# Side-chain swaps in a minibinder for an AraC-type domain protein

The target is an AraC-type arabinose-binding/dimerisation domain-containing protein from Actinomycetes. All structures and binding effects described here are predicted by computer, and none is measured at the bench.

Target sequence: MADTGPDGGDRTDVPRVLGNSADITAGAPATSGTLWKLDLPDRGLDSNIIALPPHGTIGAHHGADVDVLVHVLTGNGTVTTEQSTVDLHPGALLWMPRRSRREFQAGPEGLRYLTVHQHREIGGLMPTVRQAVS

Starting design, a 90-residue minibinder: NPKYELILHMNANNDEPVNSKKVKKEVKKAKKMAKKLLKEYKGISKMSQKLTKIALKKIEEKAKDPSKSKAQIYDEVEKEMEKERKRMRQ

Structure prediction before any mutation:
């Protein structure tokens, strides 16, 4: 709720409130998705609030080359790692090291959680040309 | 023998659920970039061009599943493309 009145916009180089997680997570989404994203220019961090619907999943995969801190906001579920399946409850702080394997499963009430990681100028699909190697 | 190879780099930066419309735009952008490279360089391997097209198609198809993240899709496509490369050499 930045004030962007007719004479200007919010500065991004001063502290400011970006929103309220309780308001952002109100309700149950029909599909998995990102409810909120930190997308300010020149940021050193990326952050998302992710929602999984009841029984929703994010299938097993290895993470990117950044460490991720996860904070469970509402709902319940599990995360499955290389070693175990761990229950997730509101308030949980989950550490996900770079490139670690994880799989998320939401319970009957869905799962909403905040992620924070280092911002990197990487990502996407980039074709390049290199010399052929026989 | 070709002088060059076209290589598709697939970099994910987070675990958020995939957005099919956003991925479609990224694929379109990658196709434009590849076309520009094909005009700029002579002797790019036909096999590498075909593999790039296959990879982009697989990415777009997998992005239709909202239970997947971009990181997961790129891992899956990378593994599938390794199998495809081996089959094309046999």
């Amino acid at each position: 709720m930045a004030d962007t009145g007719p004479d200007g916009g919010d500065r991004t180089d001063v502290p400011r409130v970006l929103g309220n997680s309780a308001d952002i997570t109100a309700g149950a989404p029909a599909t998995s998705g990102t409810l909120w994203k930190l997308d300010l220019p020149d940021r050193g961090l990326d952050s998302n609030i992710i929602a999984l619907p009841p029984h929703g999943t994010i299938g097993a995969h290895h993470g990117a080359d950044v460490d991720v801190l996860v904070h469970v906001l509402t709902g319940n579920g599990t995360v499955t790692t290389e070693q175990s399946t761990v229950d997730l409850h509101p308030g949980a702080l989950l550490w996900m090291p770079r490139r670690s394997r994880r799989e998320f499963q939401a319970g009957p009430e869905g799962l909403r959680y905040l992620t924070v990681h280092q911002h990197r100028e990487i990502g996407g699909l980039m074709p390049t040309v290199r010399q052929a190697v026989s | 023998n070709p002088k060059y190879e076209l290589i598709l780099h697939m970099n994910a930066n987070n675990d958020e659920p995939v957005n099919s419309k956003k991925v479609k735009k990224e694929v379109k952008k990658a196709k434009k970039m590849a076309k520009k490279l094909l005009k700029e360089y002579k002797g790019i391997s036909k096999m590498s061009q075909k593999l790039t097209k296959i990879a982009l198609k697989k990415i777009e198809e997998k992005a239709k599943d909202p239970s997947k993240s971009k990181a997961q899709i790129y891992d899956e496509v990378e593994k599938e493309m390794e199998k495809e490369r081996k089959r094309m050499r046999q």

The binder lays its first strand alongside a strand near the target's C-terminus. Backbone hydrogen bonds join binder Glu5, Ile7, His9 and Asn11 to target Arg130, Thr128, Met126 and Gly124, respectively. Side chains from the binder's strand and three helices gather around target Leu125, Pro127 and Val129.

The loop after the binder's strand reaches a more polar surface, where binder Asp15 forms a salt bridge with target Arg102 and binder Glu16 forms one with target Lys37. The binder's third helix sits beside target Gly59 to His62.

Each candidate makes one or two swaps in the current lead, the best design so far, and is compared with it. The starting design is the first lead.

Candidate 1. Glu26→Asp and Tyr41→Leu together leave predicted binding about the same. Position 26, in the binder's first helix, only grazes target Leu125 with either acid. In a binder loop, Leu41 rests against target Val129 as the tyrosine does, which suggests that this nonpolar contact can do without a ring. Neither swap is kept.

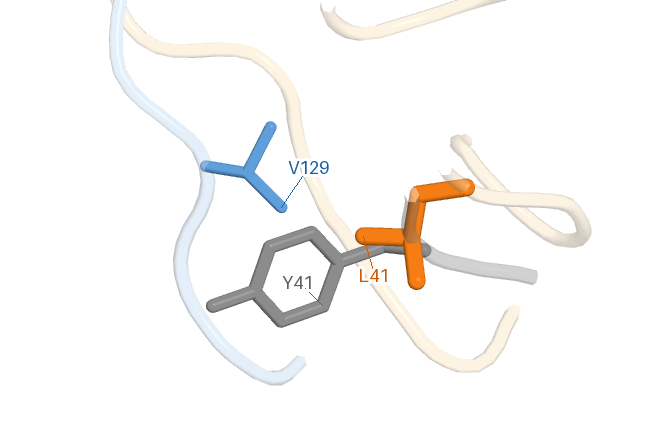
Tyr41→Leu beside target Val129, with the old side chain gray, the new one orange and the target's residues blue. Here and below, any dashes link polar atoms that lie close in one sampled model; the text goes by what most predictions agree on, which may be fewer bonds.

Candidate 2. Ile7→His performs on a par with the current lead in silico. Both residues hydrogen-bond through the backbone to target Thr128 and lie against target Arg130. Backbone pairing is open to most amino acids, which may explain the tolerance at this strand position. Ile7 stays.

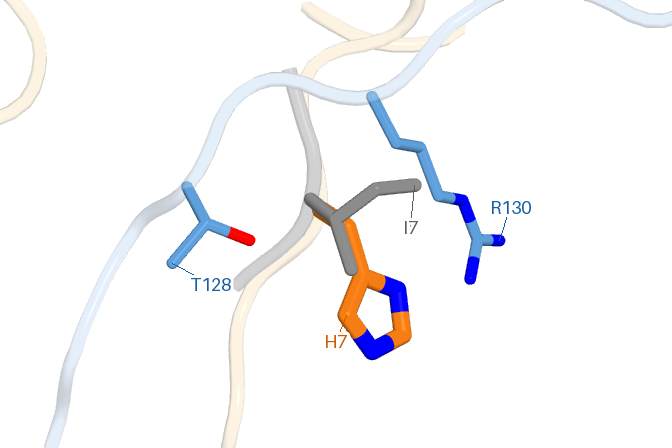
Ile7→His with target Thr128 and Arg130.

Candidate 3. Glu16→Tyr makes little predicted difference. The loop glutamate has a salt bridge to target Lys37, a hydrogen bond to Thr34 and a contact with Ile50, and tyrosine trades them all for packing against target Asn48. Gains elsewhere, including binder Ala71 meeting target Gly63 and Ala64, may offset the loss. The lead is unchanged.

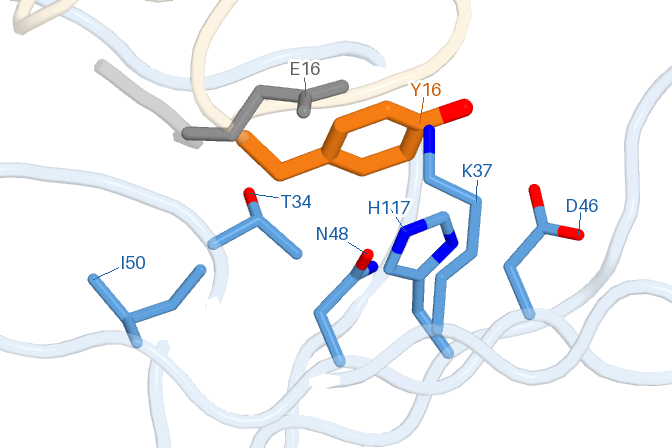
Glu16→Tyr among target Thr34, Lys37, Asn48 and Ile50.

Candidate 4. Met10→Phe with Asn11→Leu is predicted to weaken binding greatly. In the lead, Met10 ends the binder's strand against target Leu125, while Asn11 touches target Gly123 and pairs its backbone with Gly124. The variant cannot be placed reliably on the target, so its contacts are unknown and the loss cannot be assigned to either swap. Both are dropped.

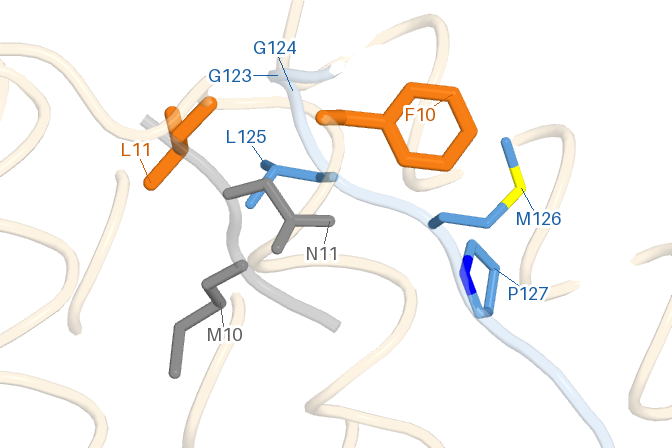
Met10→Phe and Asn11→Leu, laid onto the earlier design's pose near target Gly123, Gly124 and Leu125.

Candidate 5. Leu8→Ala underperforms in silico. Leucine reaches from the binder's strand to target Leu125 and Pro127, while the alanine variant has no dependable modelled position. A methyl group probably leaves too much of this hydrophobic patch uncovered, and it may also support the binder's own fold less well. Leu8 is retained.

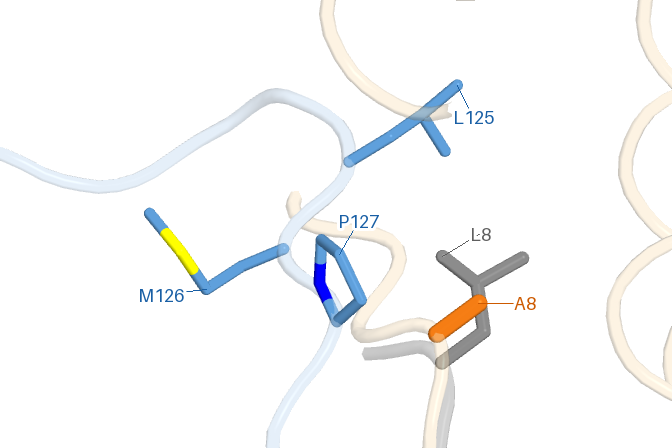
Leu8→Ala, overlaid on the earlier design's pose beside target Leu125 and Pro127.

Candidate 6. With Asn11→Ile, the binder is predicted to bind far more weakly. Again the modelled placement is uncertain, but here a single swap is responsible. Asparagine readily adopts turn conformations that bulky aliphatic residues disfavor, so it may let the binder leave its strand while still pairing with target Gly124. That inference also fits the leucine in candidate 4. The swap is discarded.

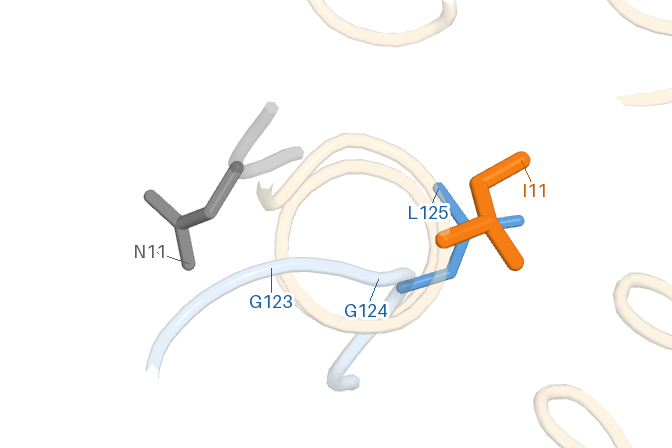
Asn11→Ile, superimposed on the earlier design's pose by target Gly123 and Gly124.

Candidate 7. Val27→Ala has no appreciable effect on predicted binding. Either side chain in the binder's first helix merely brushes target Leu125, so shortening it appears to cost little. The lead keeps valine.

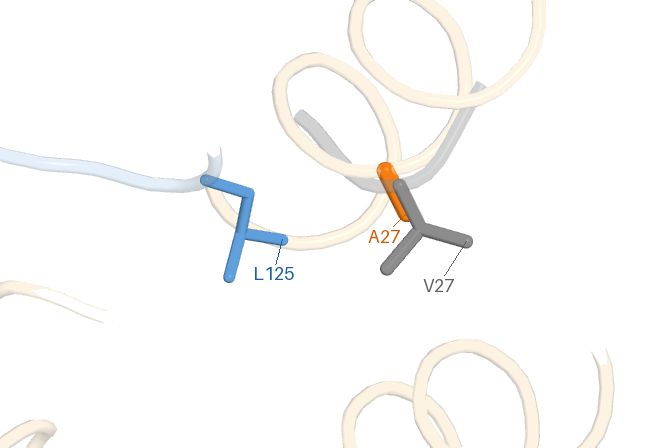
Val27→Ala near target Leu125.

Candidate 8. Glu26→Lys comes out roughly level in silico. Glutamate skims target Gly124 and Leu125, and lysine skims only Leu125. Neither has a charged partner on the target, a likely reason why reversing the charge matters so little. Glu26 remains.

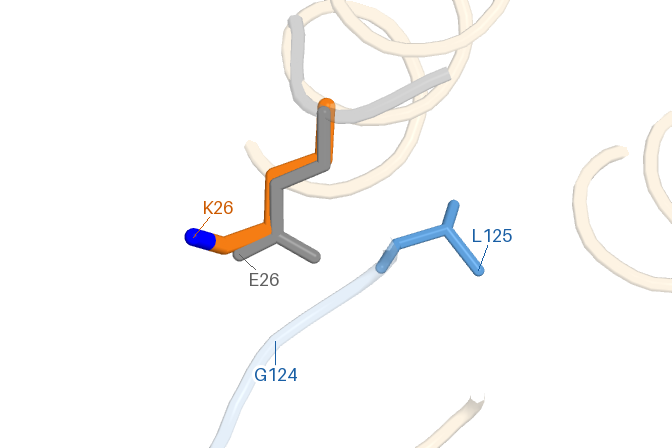
Glu26→Lys near target Gly124 and Leu125.

Candidate 9. Predicted binding holds steady with Ile7→Val. Valine, another branched residue well suited to strands, preserves the backbone bond to target Thr128 and the contact with Arg130. The extra carbon of isoleucine seems unnecessary, and the lead stays as it is.

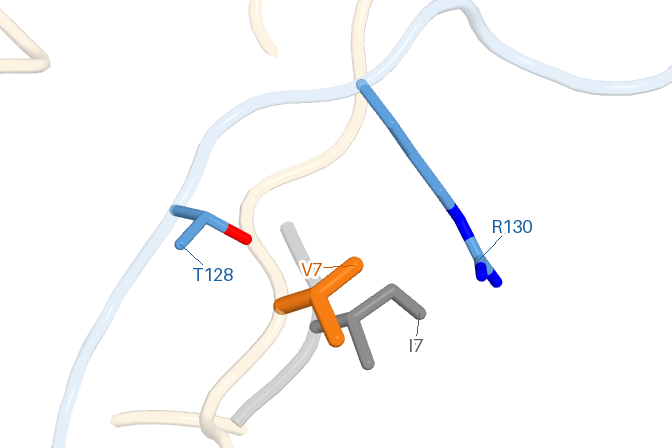
Ile7→Val against target Thr128 and Arg130.

Candidate 10. Ala71→Ile is predicted to strengthen binding. From the binder's third helix, alanine hardly reaches target His61 and His62, whereas isoleucine packs against His61, Gly63 and Ala64. The larger nonpolar side chain plausibly fills space beside this target loop. Binder Asn13 also gains a hydrogen bond to the backbone of target Arg120. This candidate becomes the current lead.

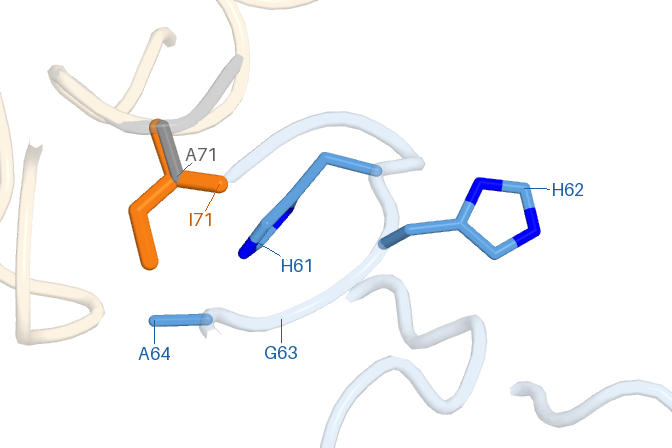
Ala71→Ile at the target loop spanning His61 to Ala64.

Candidate 11. Ile7→Val combined with Asn14→Asp outperforms the current lead in silico. Position 7 keeps its contacts. In the binder's loop, Asn14 simply rests on target His117, but aspartate forms a salt bridge with target Lys37 and hydrogen bonds with Asn48 and His117. These seem to outweigh the nearby negative charge of target Asp46. Since Ile7→Val alone is neutral in candidate 9, Asp14 is the likelier source of the gain. Both swaps are carried forward.

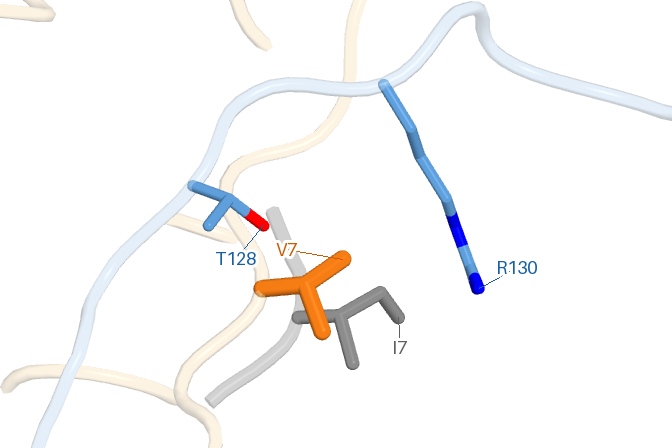
Ile7→Val beside target Thr128 and Arg130.

Candidate 12. Asn13→Ser and Ile71→Ala together are predicted to weaken binding sharply. Asn13 lies against target Arg120 and Ile122, while serine instead touches and hydrogen-bonds to target His117. Alanine at 71 gives up the packing on target His61, Gly63 and Ala64. Undoing candidate 10 probably contributes, but the serine's share cannot be separated out. Neither swap is adopted.

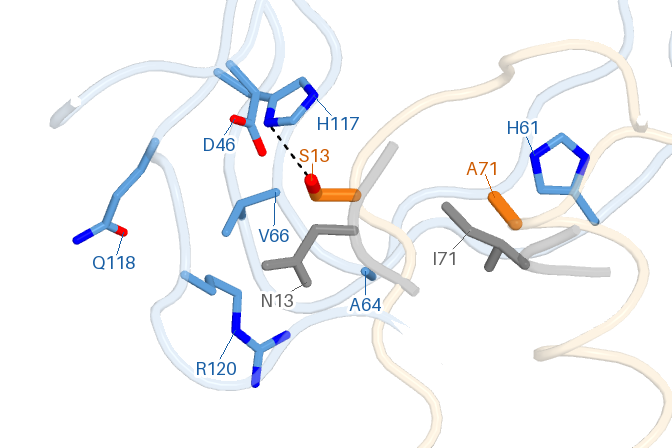
Asn13→Ser and Ile71→Ala with target His61, Ala64, His117 and Arg120.

Candidate 13. The pair Gln72→Glu and Tyr74→Phe underperforms in silico. Both sit in the binder's third helix. Glu72 keeps the contact with target His61 and adds Gly59, and Phe74 still lies against target Leu125. The contacts do not explain the decline, and neither the new charge nor the missing hydroxyl is tested alone. The lead stands.

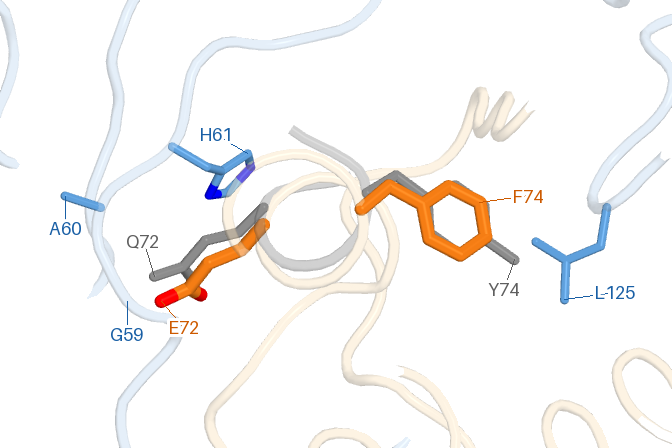
Gln72→Glu and Tyr74→Phe with target Gly59, His61 and Leu125.

Candidate 14. A design carrying Asp14→Tyr and Ala30→Ser is predicted to bind much more weakly. Tyrosine lies against target Lys37, Asp46 and Asn48 and hydrogen-bonds to Arg43 and Asp46, but it loses the aspartate's salt bridge and original hydrogen bonds. In the first helix, Ala30 only grazes target Leu125 and Pro127, whereas serine touches Leu125 and bonds to its backbone. The lost charge pair is a plausible cause, though a hydroxyl in the hydrophobic patch could also be costly. Both swaps are set aside.

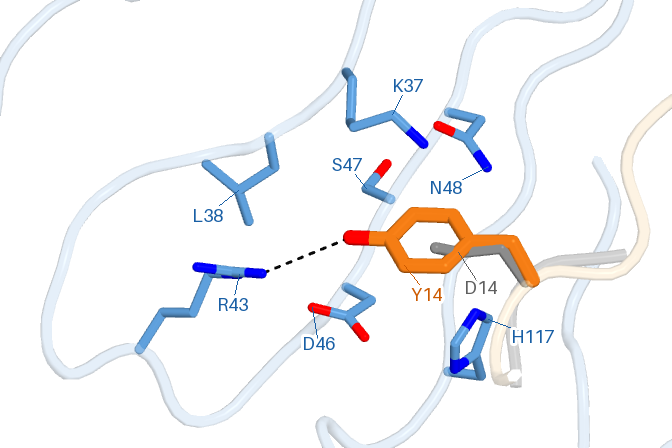
Asp14→Tyr among target Lys37, Arg43, Asp46, Asn48 and His117.

Candidate 15. Ala12→Gly is predicted to weaken binding. Alanine makes only glancing contact with target Ala64 and Ile122, and glycine retains just the first. So small a change in contact explains little, but glycine's flexibility may make the binder's loop harder to hold in shape. Ala12 stays.

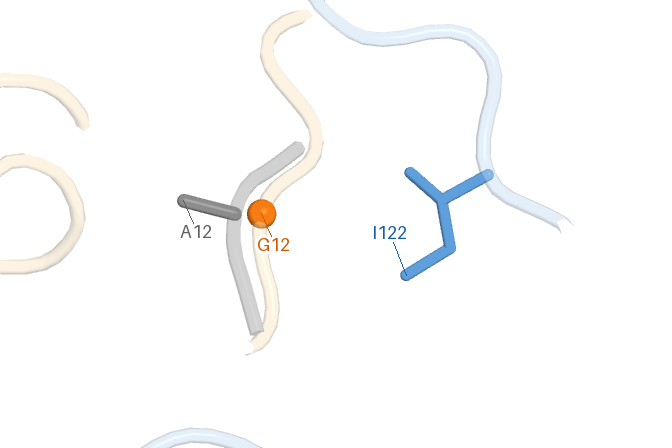
Ala12→Gly near target Ile122.

Candidate 16. With Leu6→Tyr, the binder is predicted to bind more tightly. Leucine in the binder's strand scarcely meets target Pro127, Thr128 and Val129, while tyrosine settles against Val129. Its broad ring probably covers that nonpolar side chain better. Binder Glu5, Asp15 and Ala30 also gain packing on target Arg130, His61 and Leu125, respectively. This candidate takes over as the current lead.

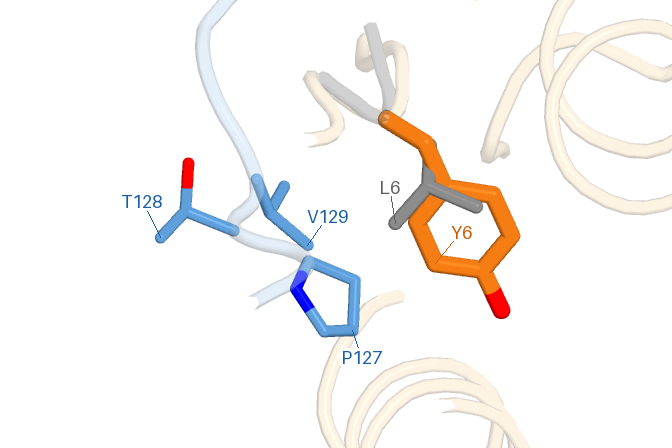
Leu6→Tyr beside target Pro127, Thr128 and Val129.

Candidate 17. Val7→Leu with Leu37→Glu underperforms in silico. Leu7 stays paired with target Thr128 but loses contact with Arg130. In the first helix, Leu37 spans target Pro127, Thr128 and Val129, whereas glutamate reaches only Val129. Binder Leu8, Ala30 and Leu56 also lose their packing on target Leu125. A charge in this hydrophobic cluster is the likelier problem, given the earlier tolerance at position 7, but neither swap is isolated. Both are dropped.

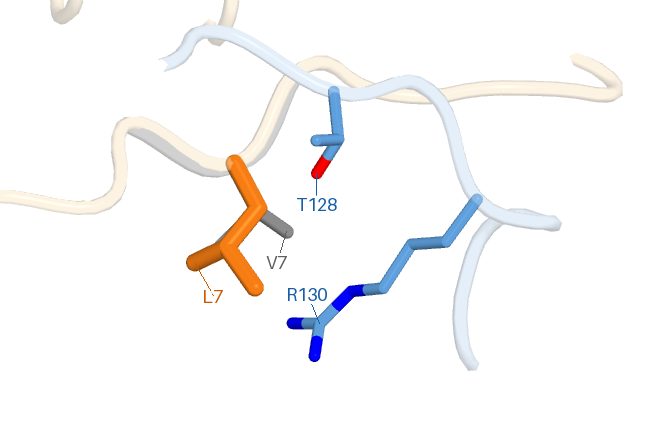
Val7→Leu with target Thr128 and Arg130.

Candidate 18. Asp15→Glu is predicted to weaken binding substantially. Both acids hydrogen-bond to target His61 and form a salt bridge with Arg102. The longer glutamate, however, packs against target Val68 and Met96 instead of His61, and binder Ser69 loses its own His61 contact. The extra methylene may push the charge toward nonpolar surroundings or strain the binder's loop. Asp15 is kept.

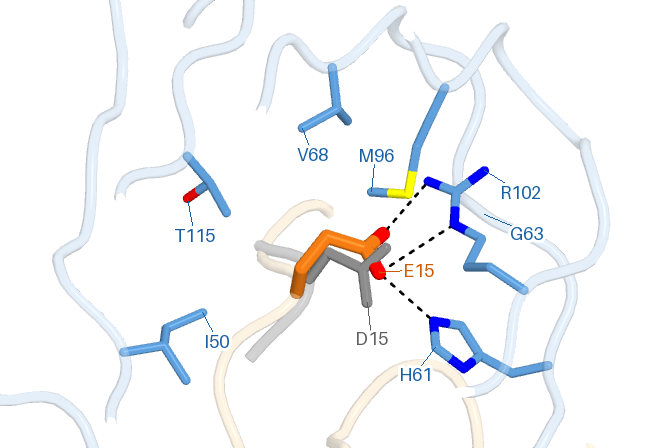
Asp15→Glu among target His61, Val68, Met96 and Arg102.

Candidate 19. Ile71→Leu is predicted to bind more weakly. In the current lead isoleucine packs only on target His61, while leucine also reaches Gly63 and Ala64, so the local contacts do not account for the result. Elsewhere, binder Asp14 loses its hydrogen bond to target Asn48 and binder Tyr74 leaves target Leu125. The different branching may shift how the binder sits. Ile71 remains.

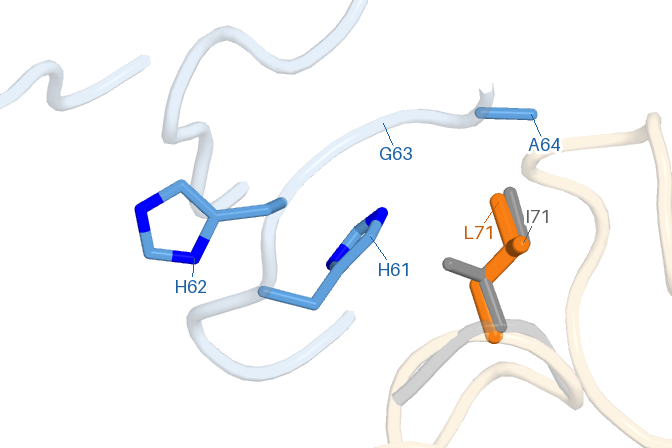
Ile71→Leu beside target His61, Gly63 and Ala64.

The best design overall is candidate 16, which carries Leu6→Tyr, Ile7→Val, Asn14→Asp and Ala71→Ile. It far outperforms the starting design in silico, and its interface is modelled with confidence.

Final design: NPKYEYVLHMNANDDEPVNSKKVKKEVKKAKKMAKKLLKEYKGISKMSQKLTKIALKKIEEKAKDPSKSKIQIYDEVEKEMEKERKRMRQ

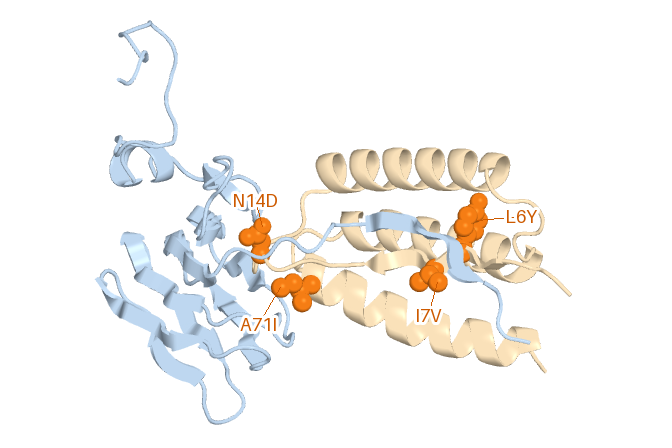
The whole final complex, with the target pale blue, the binder pale orange and the side chains that differ from the start as orange spheres.

What does this target want from a binder? The predictions favor a strand that pairs with target Gly124 to Arg130, backed by nonpolar side chains around target Leu125, Pro127 and Val129. On the binder, that means leucine rather than alanine at 8, tyrosine at 6 and probably leucine at 37. Position 7 accepts isoleucine, valine or histidine, and the peripheral positions 26 and 27 tolerate the swaps tried.

In the binder's loop, the predictions favor asparagine at 11, alanine at 12 and short acids at 14 and 15. Asp14 meets target Lys37, Asn48 and His117, while Asp15 meets target His61 and Arg102. In the third helix, isoleucine at 71 suits the target's His61 loop better than alanine or leucine does.

The predictions disfavor a bulky aliphatic residue at binder position 11, glycine at 12 and a longer acid at 15. Tyrosine at 14 and a charge at 37 are also suspect, though each appears only alongside another swap. Length and shape seem to matter as much as chemical class, since even Asp15→Glu and Ile71→Leu are predicted to weaken binding.